User: My target is profilin-2-like isoform X1 from Gigantopelta aegis, possibly just one domain of it. Where does my 67-residue minibinder sit?

Target: MLMLQMAKYKIKTNNKNSDAVVNPTVTWDDYIYDVLISSGNGGYVSKAGIYNTDGQKWAASEDLDIHSSEIRDIVAAFDDCSKIRKTGIRLGCRVFTLTRITDRRVLVGRESKSGAGVVAFRCESCVVLGVCEEGASQAGCYTMVMKLGDYLTDMGY

Starting binder: PRPRYTDDEVIELMEQLVPRASRRRFRRLYRRYRRAQRAGDAAGVRRTALRQLRLYFTSLTEAELRQ

Modelled complex:
């Protein structure tokens, strides 16, 4: 927190007009496959996606088919979770019971039939979503989604 | 969506935030990243940027998930 703010301050004070040549960028797919789903990070997350707060997909793994309205319901839950607590977190054909929601930043759900978990982290302009299947570490999935969410928040998302 | 920071700025920020135990490895990757940039090696720039990203998150995850 404080160290991150100090680092941002250093960047701002040294910032120049960036008319420079476009550098190759890390893509949104890279965050999905190299950060969240990567076996180098323990393999805890089996499916993942990043969406704007209107539900438009920035990137998602191939097996994650989520409607924009389902993302909007997740975003709305951070203001008032009464609906999602009653109906559950719907992700396509799957429904996860809400088990935790904290301070407008992260919610956690569990699919009772499979034991699968879901974690969603709300940034200012996007949502980071991760699914861990039965047998994978739910704590590991939570940690990965939290770390990417914190990172993106610090980057201005 | 356009990120708020350039790739160079992000990598510099990551160096300040990575755990101390990983800073030497991160600096080595950063030097390779800069060498690839100067050489005009776009594939090398991308490859080293991705390795720095992975190292950043792996270092944080290992520290937090250890029991």

Advisor: It lies against target helices spanning roughly Asp30 to Val35 and Ala139 to Met155, plus nearby loops. All structures and binding changes here are predictions, not measurements. Each variant edits the baseline, the best binder so far.

User: What does p.Arg4Lys/p.Arg46Asp/p.Phe57Ile/p.Glu64Val do?

Advisor: Predicted affinity is much lower, and no reliable pose emerges. In baseline helix 3, Arg46 and Glu64 pair with target Asp30 and Lys147, while binder Phe57 nestles among target Val35, Lys147, Leu148 and Tyr151. Disrupting any of these could contribute.

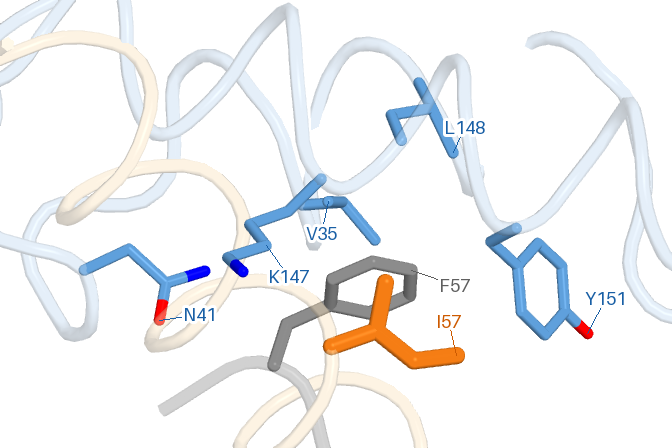
Binder p.Phe57Ile on the baseline pose, old side chain gray and new orange, with target Val35, Leu148 and Tyr151 in blue. Here and below, any dashes link polar atoms that lie close in one sampled model; the description keeps to bonds found in a majority of the models.

User: And p.Pro1Val/p.Tyr56Phe?

Advisor: Predicted affinity is essentially unchanged, so the baseline stays. Binder residue 1 trades target Trp28 for Tyr157. Binder Phe56 still meets target Tyr151, suggesting the lost hydroxyl is dispensable.

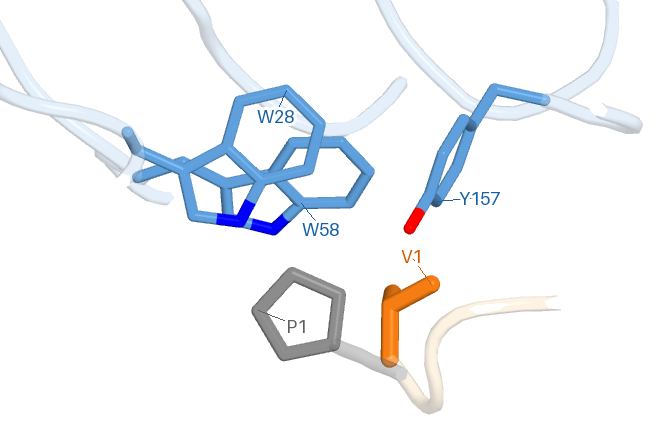
Binder p.Pro1Val with target Trp28, Trp58 and Tyr157.

User: What about p.Ala42Trp/p.Phe57Asn?

Advisor: The calculation strongly disfavors it and finds no dependable pose. Binder Ala42 has no stable contact to lose, so replacing the ring at 57 with a polar amide is the likelier cause.

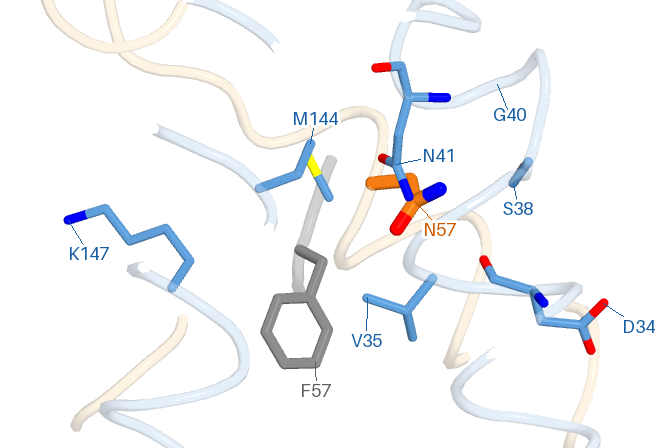
Binder p.Phe57Asn on the baseline pose, with target Val35, Met144 and Lys147.

User: How does p.Arg4Lys/p.Glu12Arg fare?

Advisor: Expected affinity is about the same, and neither edit is kept. In a shifted pose, binder loop residue Lys4 forms a backbone hydrogen bond with target Met155, while binder Pro1 loses its tryptophan contacts.

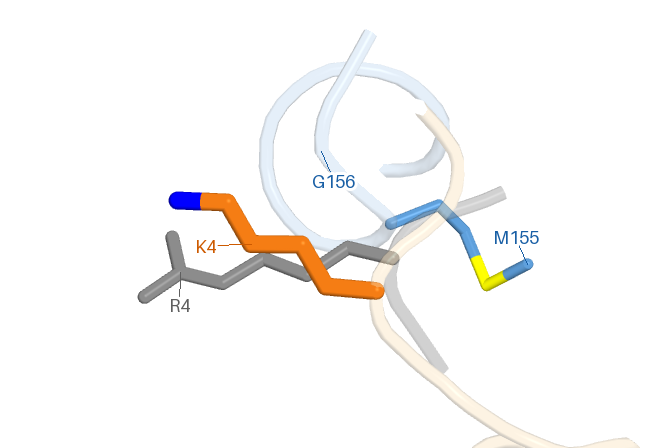
Binder p.Arg4Lys on the new pose, with target Met155 and Gly156.

User: And p.Met14Phe/p.Val45Ile/p.Leu60Trp?

Advisor: Predicted affinity is lower, with the pose uncertain. Of these binder positions, only Met14 in helix 1 starts with a steady contact, to target Tyr151. Added bulk may interfere.

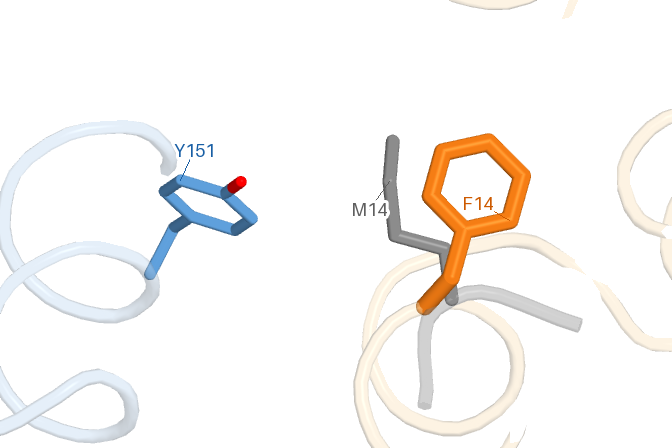
Binder p.Met14Phe on the baseline pose, with target Tyr151.

User: What about p.Val10Thr/p.Thr61Val?

Advisor: Predicted affinity is much higher, making this the baseline. In helix 3, binder Val61 keeps target Met144 and adds Thr143 and Lys147, while binder Thr10 only grazes the target. Swapping a hydroxyl for a methyl at 61 plausibly suits this patch, though neither edit is tested alone.

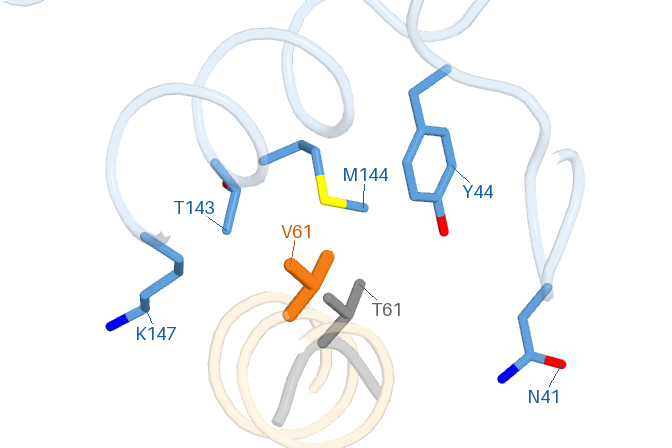
Binder p.Thr61Val with target Thr143, Met144 and Lys147.

User: What does p.Pro1Gln/p.Arg2His/p.Leu65Met do?

Advisor: It is expected to reduce affinity sharply. The binder shifts, losing Arg2's hydrogen bond to target Asn23 and binder Leu65's packing against target Tyr44, Ala139 and Gly140. Flexible methionine may fit there less snugly.

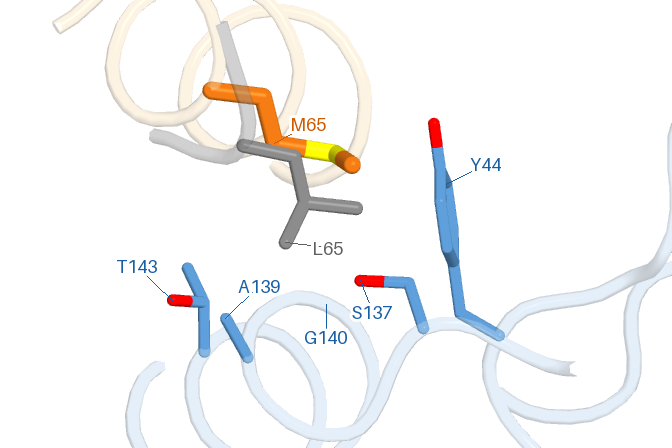
Binder p.Leu65Met with target Tyr44, Ser137 and Ala139.

User: And p.Arg2Thr/p.Leu17Lys/p.Val45Ile?

Advisor: The calculation favors it, and it becomes the baseline. As the pose shifts, binder residue 17 in helix 1 exchanges packing against target Met3 for a salt bridge to Asp154. That may outweigh the hydrogen bonds lost at binder positions 2 and 7.

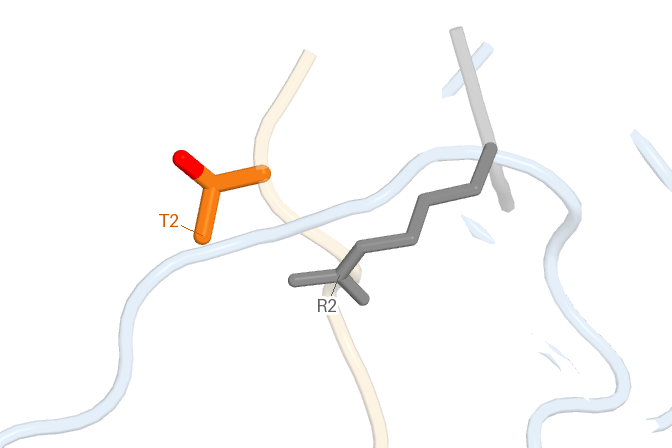
Binder p.Arg2Thr on the new pose, with no target residue nearby.

User: How about p.Leu29Ile/p.Phe57His/p.Glu64Ala?

Advisor: Predicted affinity is lower. The binder's smaller, more polar His57 stops packing against target Lys147, and binder Ala64 cannot form a salt bridge with that lysine. Either loss could matter.

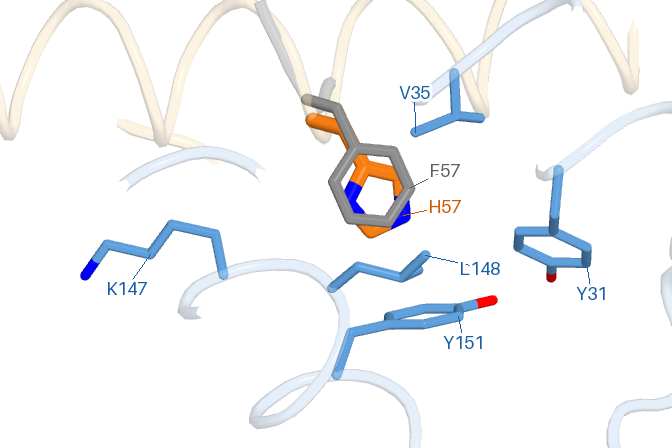
Binder p.Phe57His with target Val35, Lys147, Leu148 and Tyr151.

User: And p.Asp7Met/p.Tyr56Glu?

Advisor: This variant is strongly disfavored by the calculation. Binder residue 7 gives up its hydrogen bond to target Leu2's backbone and moves to target Pro24 through Val26. Binder residue 56 loses its light contact with target Tyr151. The new contacts apparently do not compensate.

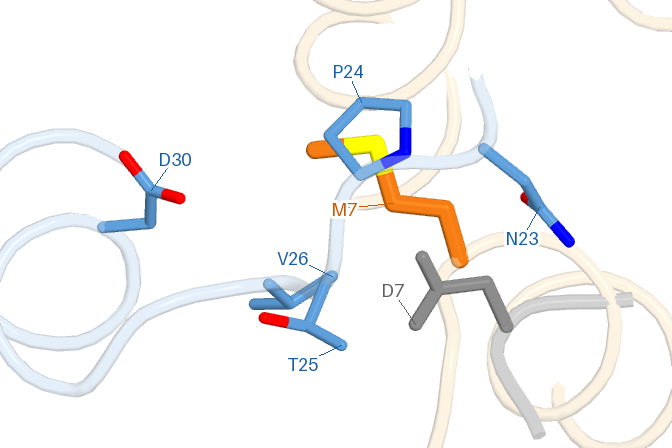
Binder p.Asp7Met on the new pose, with target Pro24, Thr25 and Val26.

User: What about p.Asp7Phe/p.Ala49Leu/p.Leu50Arg/p.Phe57Met?

Advisor: These edits are expected to reduce affinity. Binder Met57 retains the ring's partners and binder Arg50 gains a salt bridge to target Asp34. However, binder positions 7 and 49 both leave target Leu2 as the pose shifts, which may cost more.

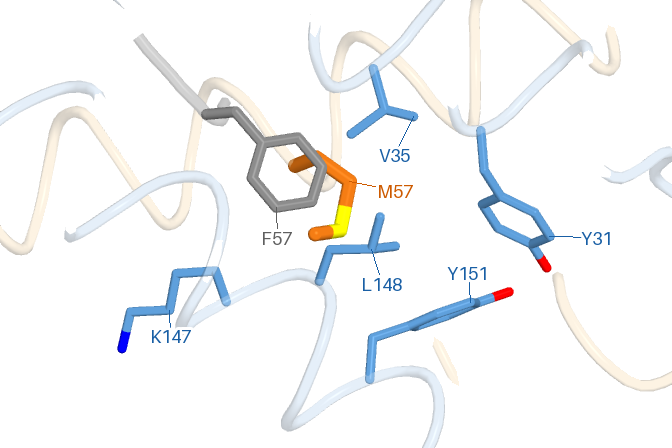
Binder p.Phe57Met with target Val35, Lys147, Leu148 and Tyr151.

User: How does p.Arg4Glu/p.Arg46His fare?

Advisor: Predicted affinity is far lower, and the binder sits differently. Its residue 4 loses hydrogen bonds to target Asp154 and Met155, and its residue 46 loses the salt bridge to target Asp30. Removing positive charge probably suits these acidic surroundings poorly.

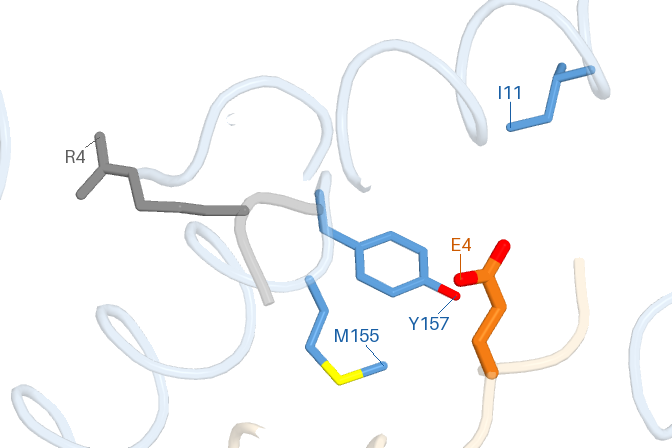
Binder p.Arg4Glu on the new pose, with target Met155 and Tyr157.

User: And p.Leu50Pro/p.Leu65Phe?

Advisor: The calculation disfavors it. Binder Pro50 still touches target Val26 and Asp30, but proline may distort helix 3. In the shifted pose, binder Phe65 trades target Ala139 for Thr143.

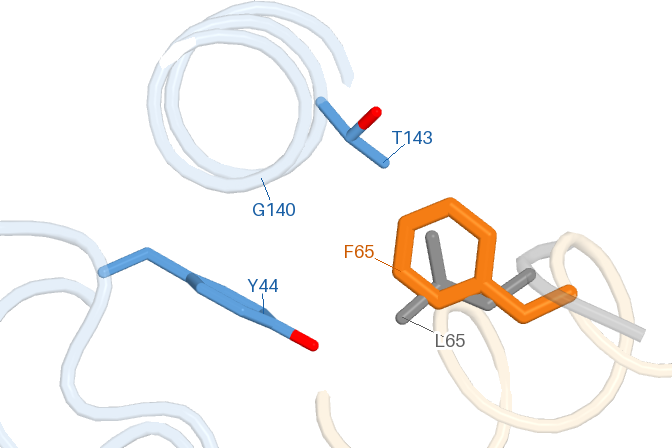
Binder p.Leu65Phe on the new pose, with target Tyr44, Gly140 and Thr143.

User: What does p.Pro1Asn/p.Arg4Lys/p.Leu13Arg/p.Gln52Leu do?

Advisor: It is expected to enhance affinity, and all four edits enter the baseline. Binder residue 13, previously just brushing target Met155, now joins binder Lys17 in pairing with target Asp154. That may offset the packing lost at binder position 1 and the hydrogen bonds lost at 4.

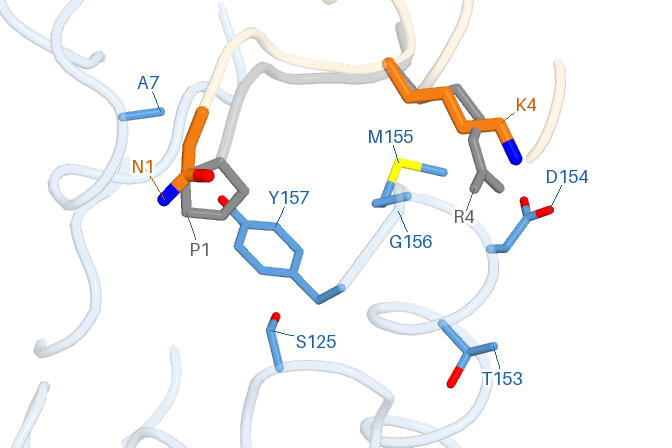
Binder p.Pro1Asn/p.Arg4Lys with target Asp154, Met155 and Tyr157.

User: And p.Lys17Pro/p.Arg54Gly?

Advisor: Predicted affinity is much lower. The edits remove salt bridges to target Asp154 and Asp34, respectively, and the pose moves. Proline and glycine may also destabilize the binder's helices.

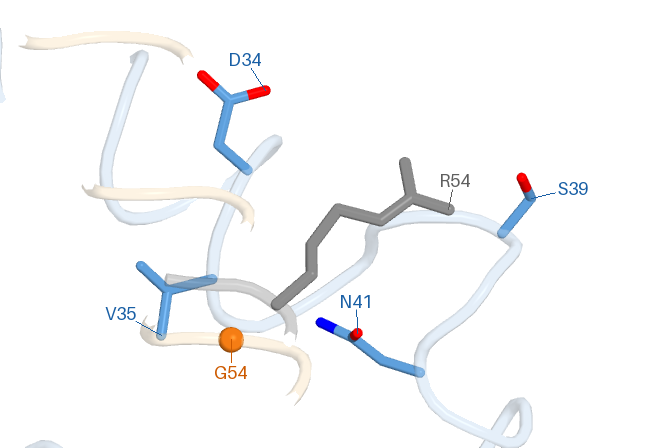
Binder p.Arg54Gly with target Asp34, Val35 and Asn41.

User: What about p.Gln37Arg/p.Ala42Pro?

Advisor: The calculation shows no clear preference, so the baseline stands. Neither binder position contacts the target consistently, before or after.

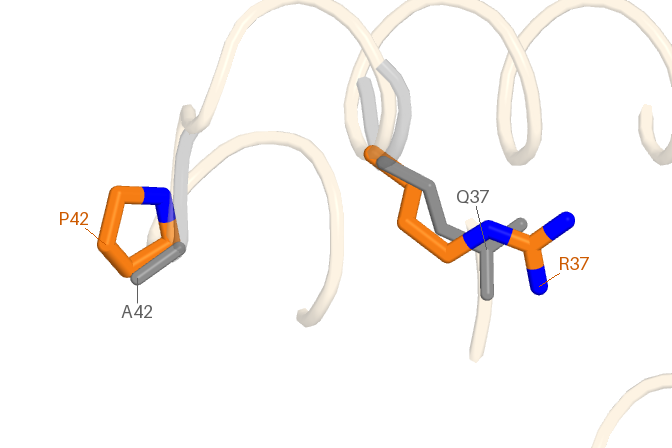
Binder p.Gln37Arg/p.Ala42Pro, with no target residue nearby.

User: How about p.Arg46Glu/p.Leu53Val/p.Phe57Gly?

Advisor: Much lower affinity is predicted, without a trustworthy pose. Binder Glu46 would probably repel target Asp30. The other edits shorten binder Leu53, which lies against target Leu2, Val26 and Tyr31, and remove the ring at 57.

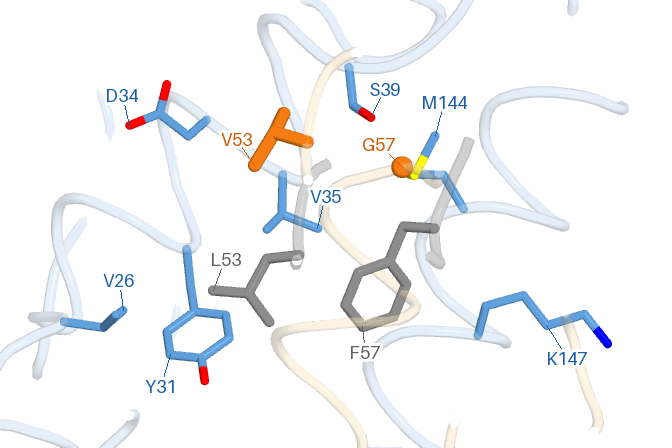
Binder p.Leu53Val/p.Phe57Gly on the baseline pose, with target Val26, Tyr31 and Val35.

User: And p.Thr10Leu/p.Leu53Glu?

Advisor: The pair is expected to reduce affinity. Binder Glu53 hydrogen-bonds to target Tyr31 and Tyr151 but leaves Leu2 and Val26, while binder Leu10 loses target Tyr151. Placing a charge among nonpolar groups may cost more than those bonds return.

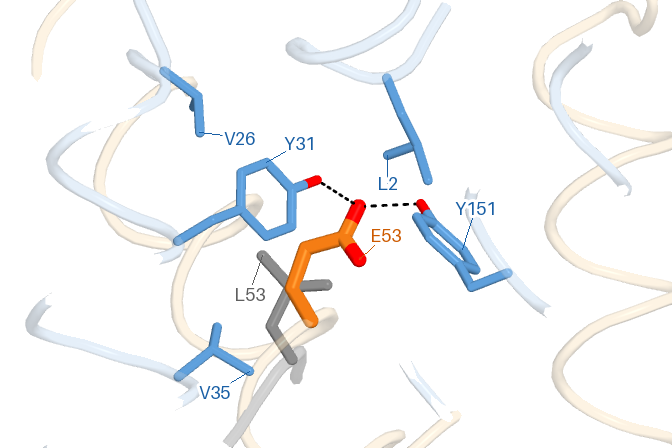
Binder p.Leu53Glu with target Leu2, Val26, Tyr31 and Tyr151.

User: What about p.Phe57Tyr/p.Val61Phe?

Advisor: The calculation strongly disfavors it. Binder Tyr57 loses target Tyr151, binder Phe61 loses target Met144, and binder Arg13 parts from target Asp154. The larger side chains may push the binder out of place.

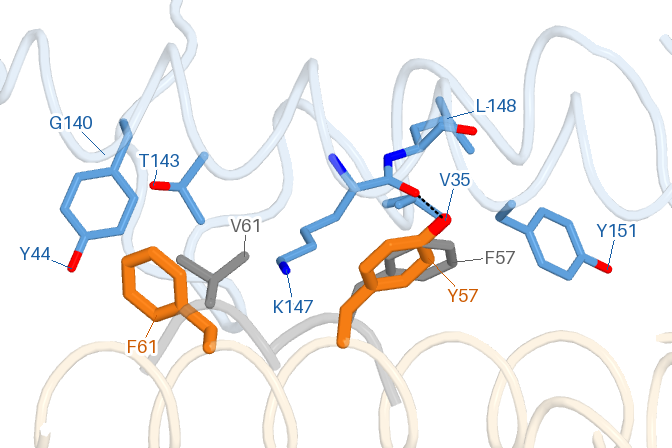
Binder p.Phe57Tyr/p.Val61Phe with target Val35, Tyr44, Thr143 and Tyr151.

User: Which design comes out best overall?

Advisor: The baseline combining p.Val10Thr/p.Thr61Val, p.Arg2Thr/p.Leu17Lys/p.Val45Ile and p.Pro1Asn/p.Arg4Lys/p.Leu13Arg/p.Gln52Leu. Its predicted affinity is much higher than the starting binder's, and its interface is modelled with confidence.

Final binder: NTPKYTDDETIERMEQKVPRASRRRFRRLYRRYRRAQRAGDAAGIRRTALRLLRLYFTSLVEAELRQ

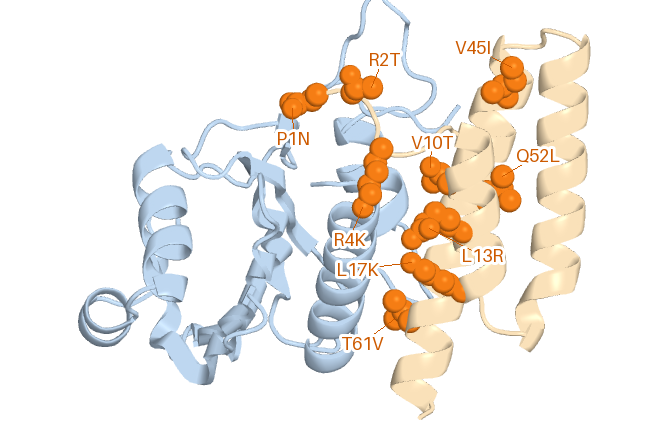
The final complex, target pale blue and binder pale orange, with side chains changed from the start as orange spheres.

User: What does this target want from a binder?

Advisor: The predictions favor a closely fitting nonpolar face on binder helix 3: leucine at 53, phenylalanine at 57, valine at 61 and leucine at 65. These cover target residues including Tyr31, Val35, Tyr44, Met144, Leu148 and Tyr151.

Around that face, they favor complementary charges. Binder Arg46, Arg54 and Glu64 meet target Asp30, Asp34 and Lys147, while binder Arg13 and Lys17 share target Asp154. Binder Asp7 hydrogen-bonds to the target's N-terminal backbone.

Because the edits come in groups, individual roles remain inferences. Still, the predictions argue against replacing binder Phe57, putting charge at 53 or a bulky ring at 61, removing salt bridges, and introducing proline or glycine where a helix meets the target.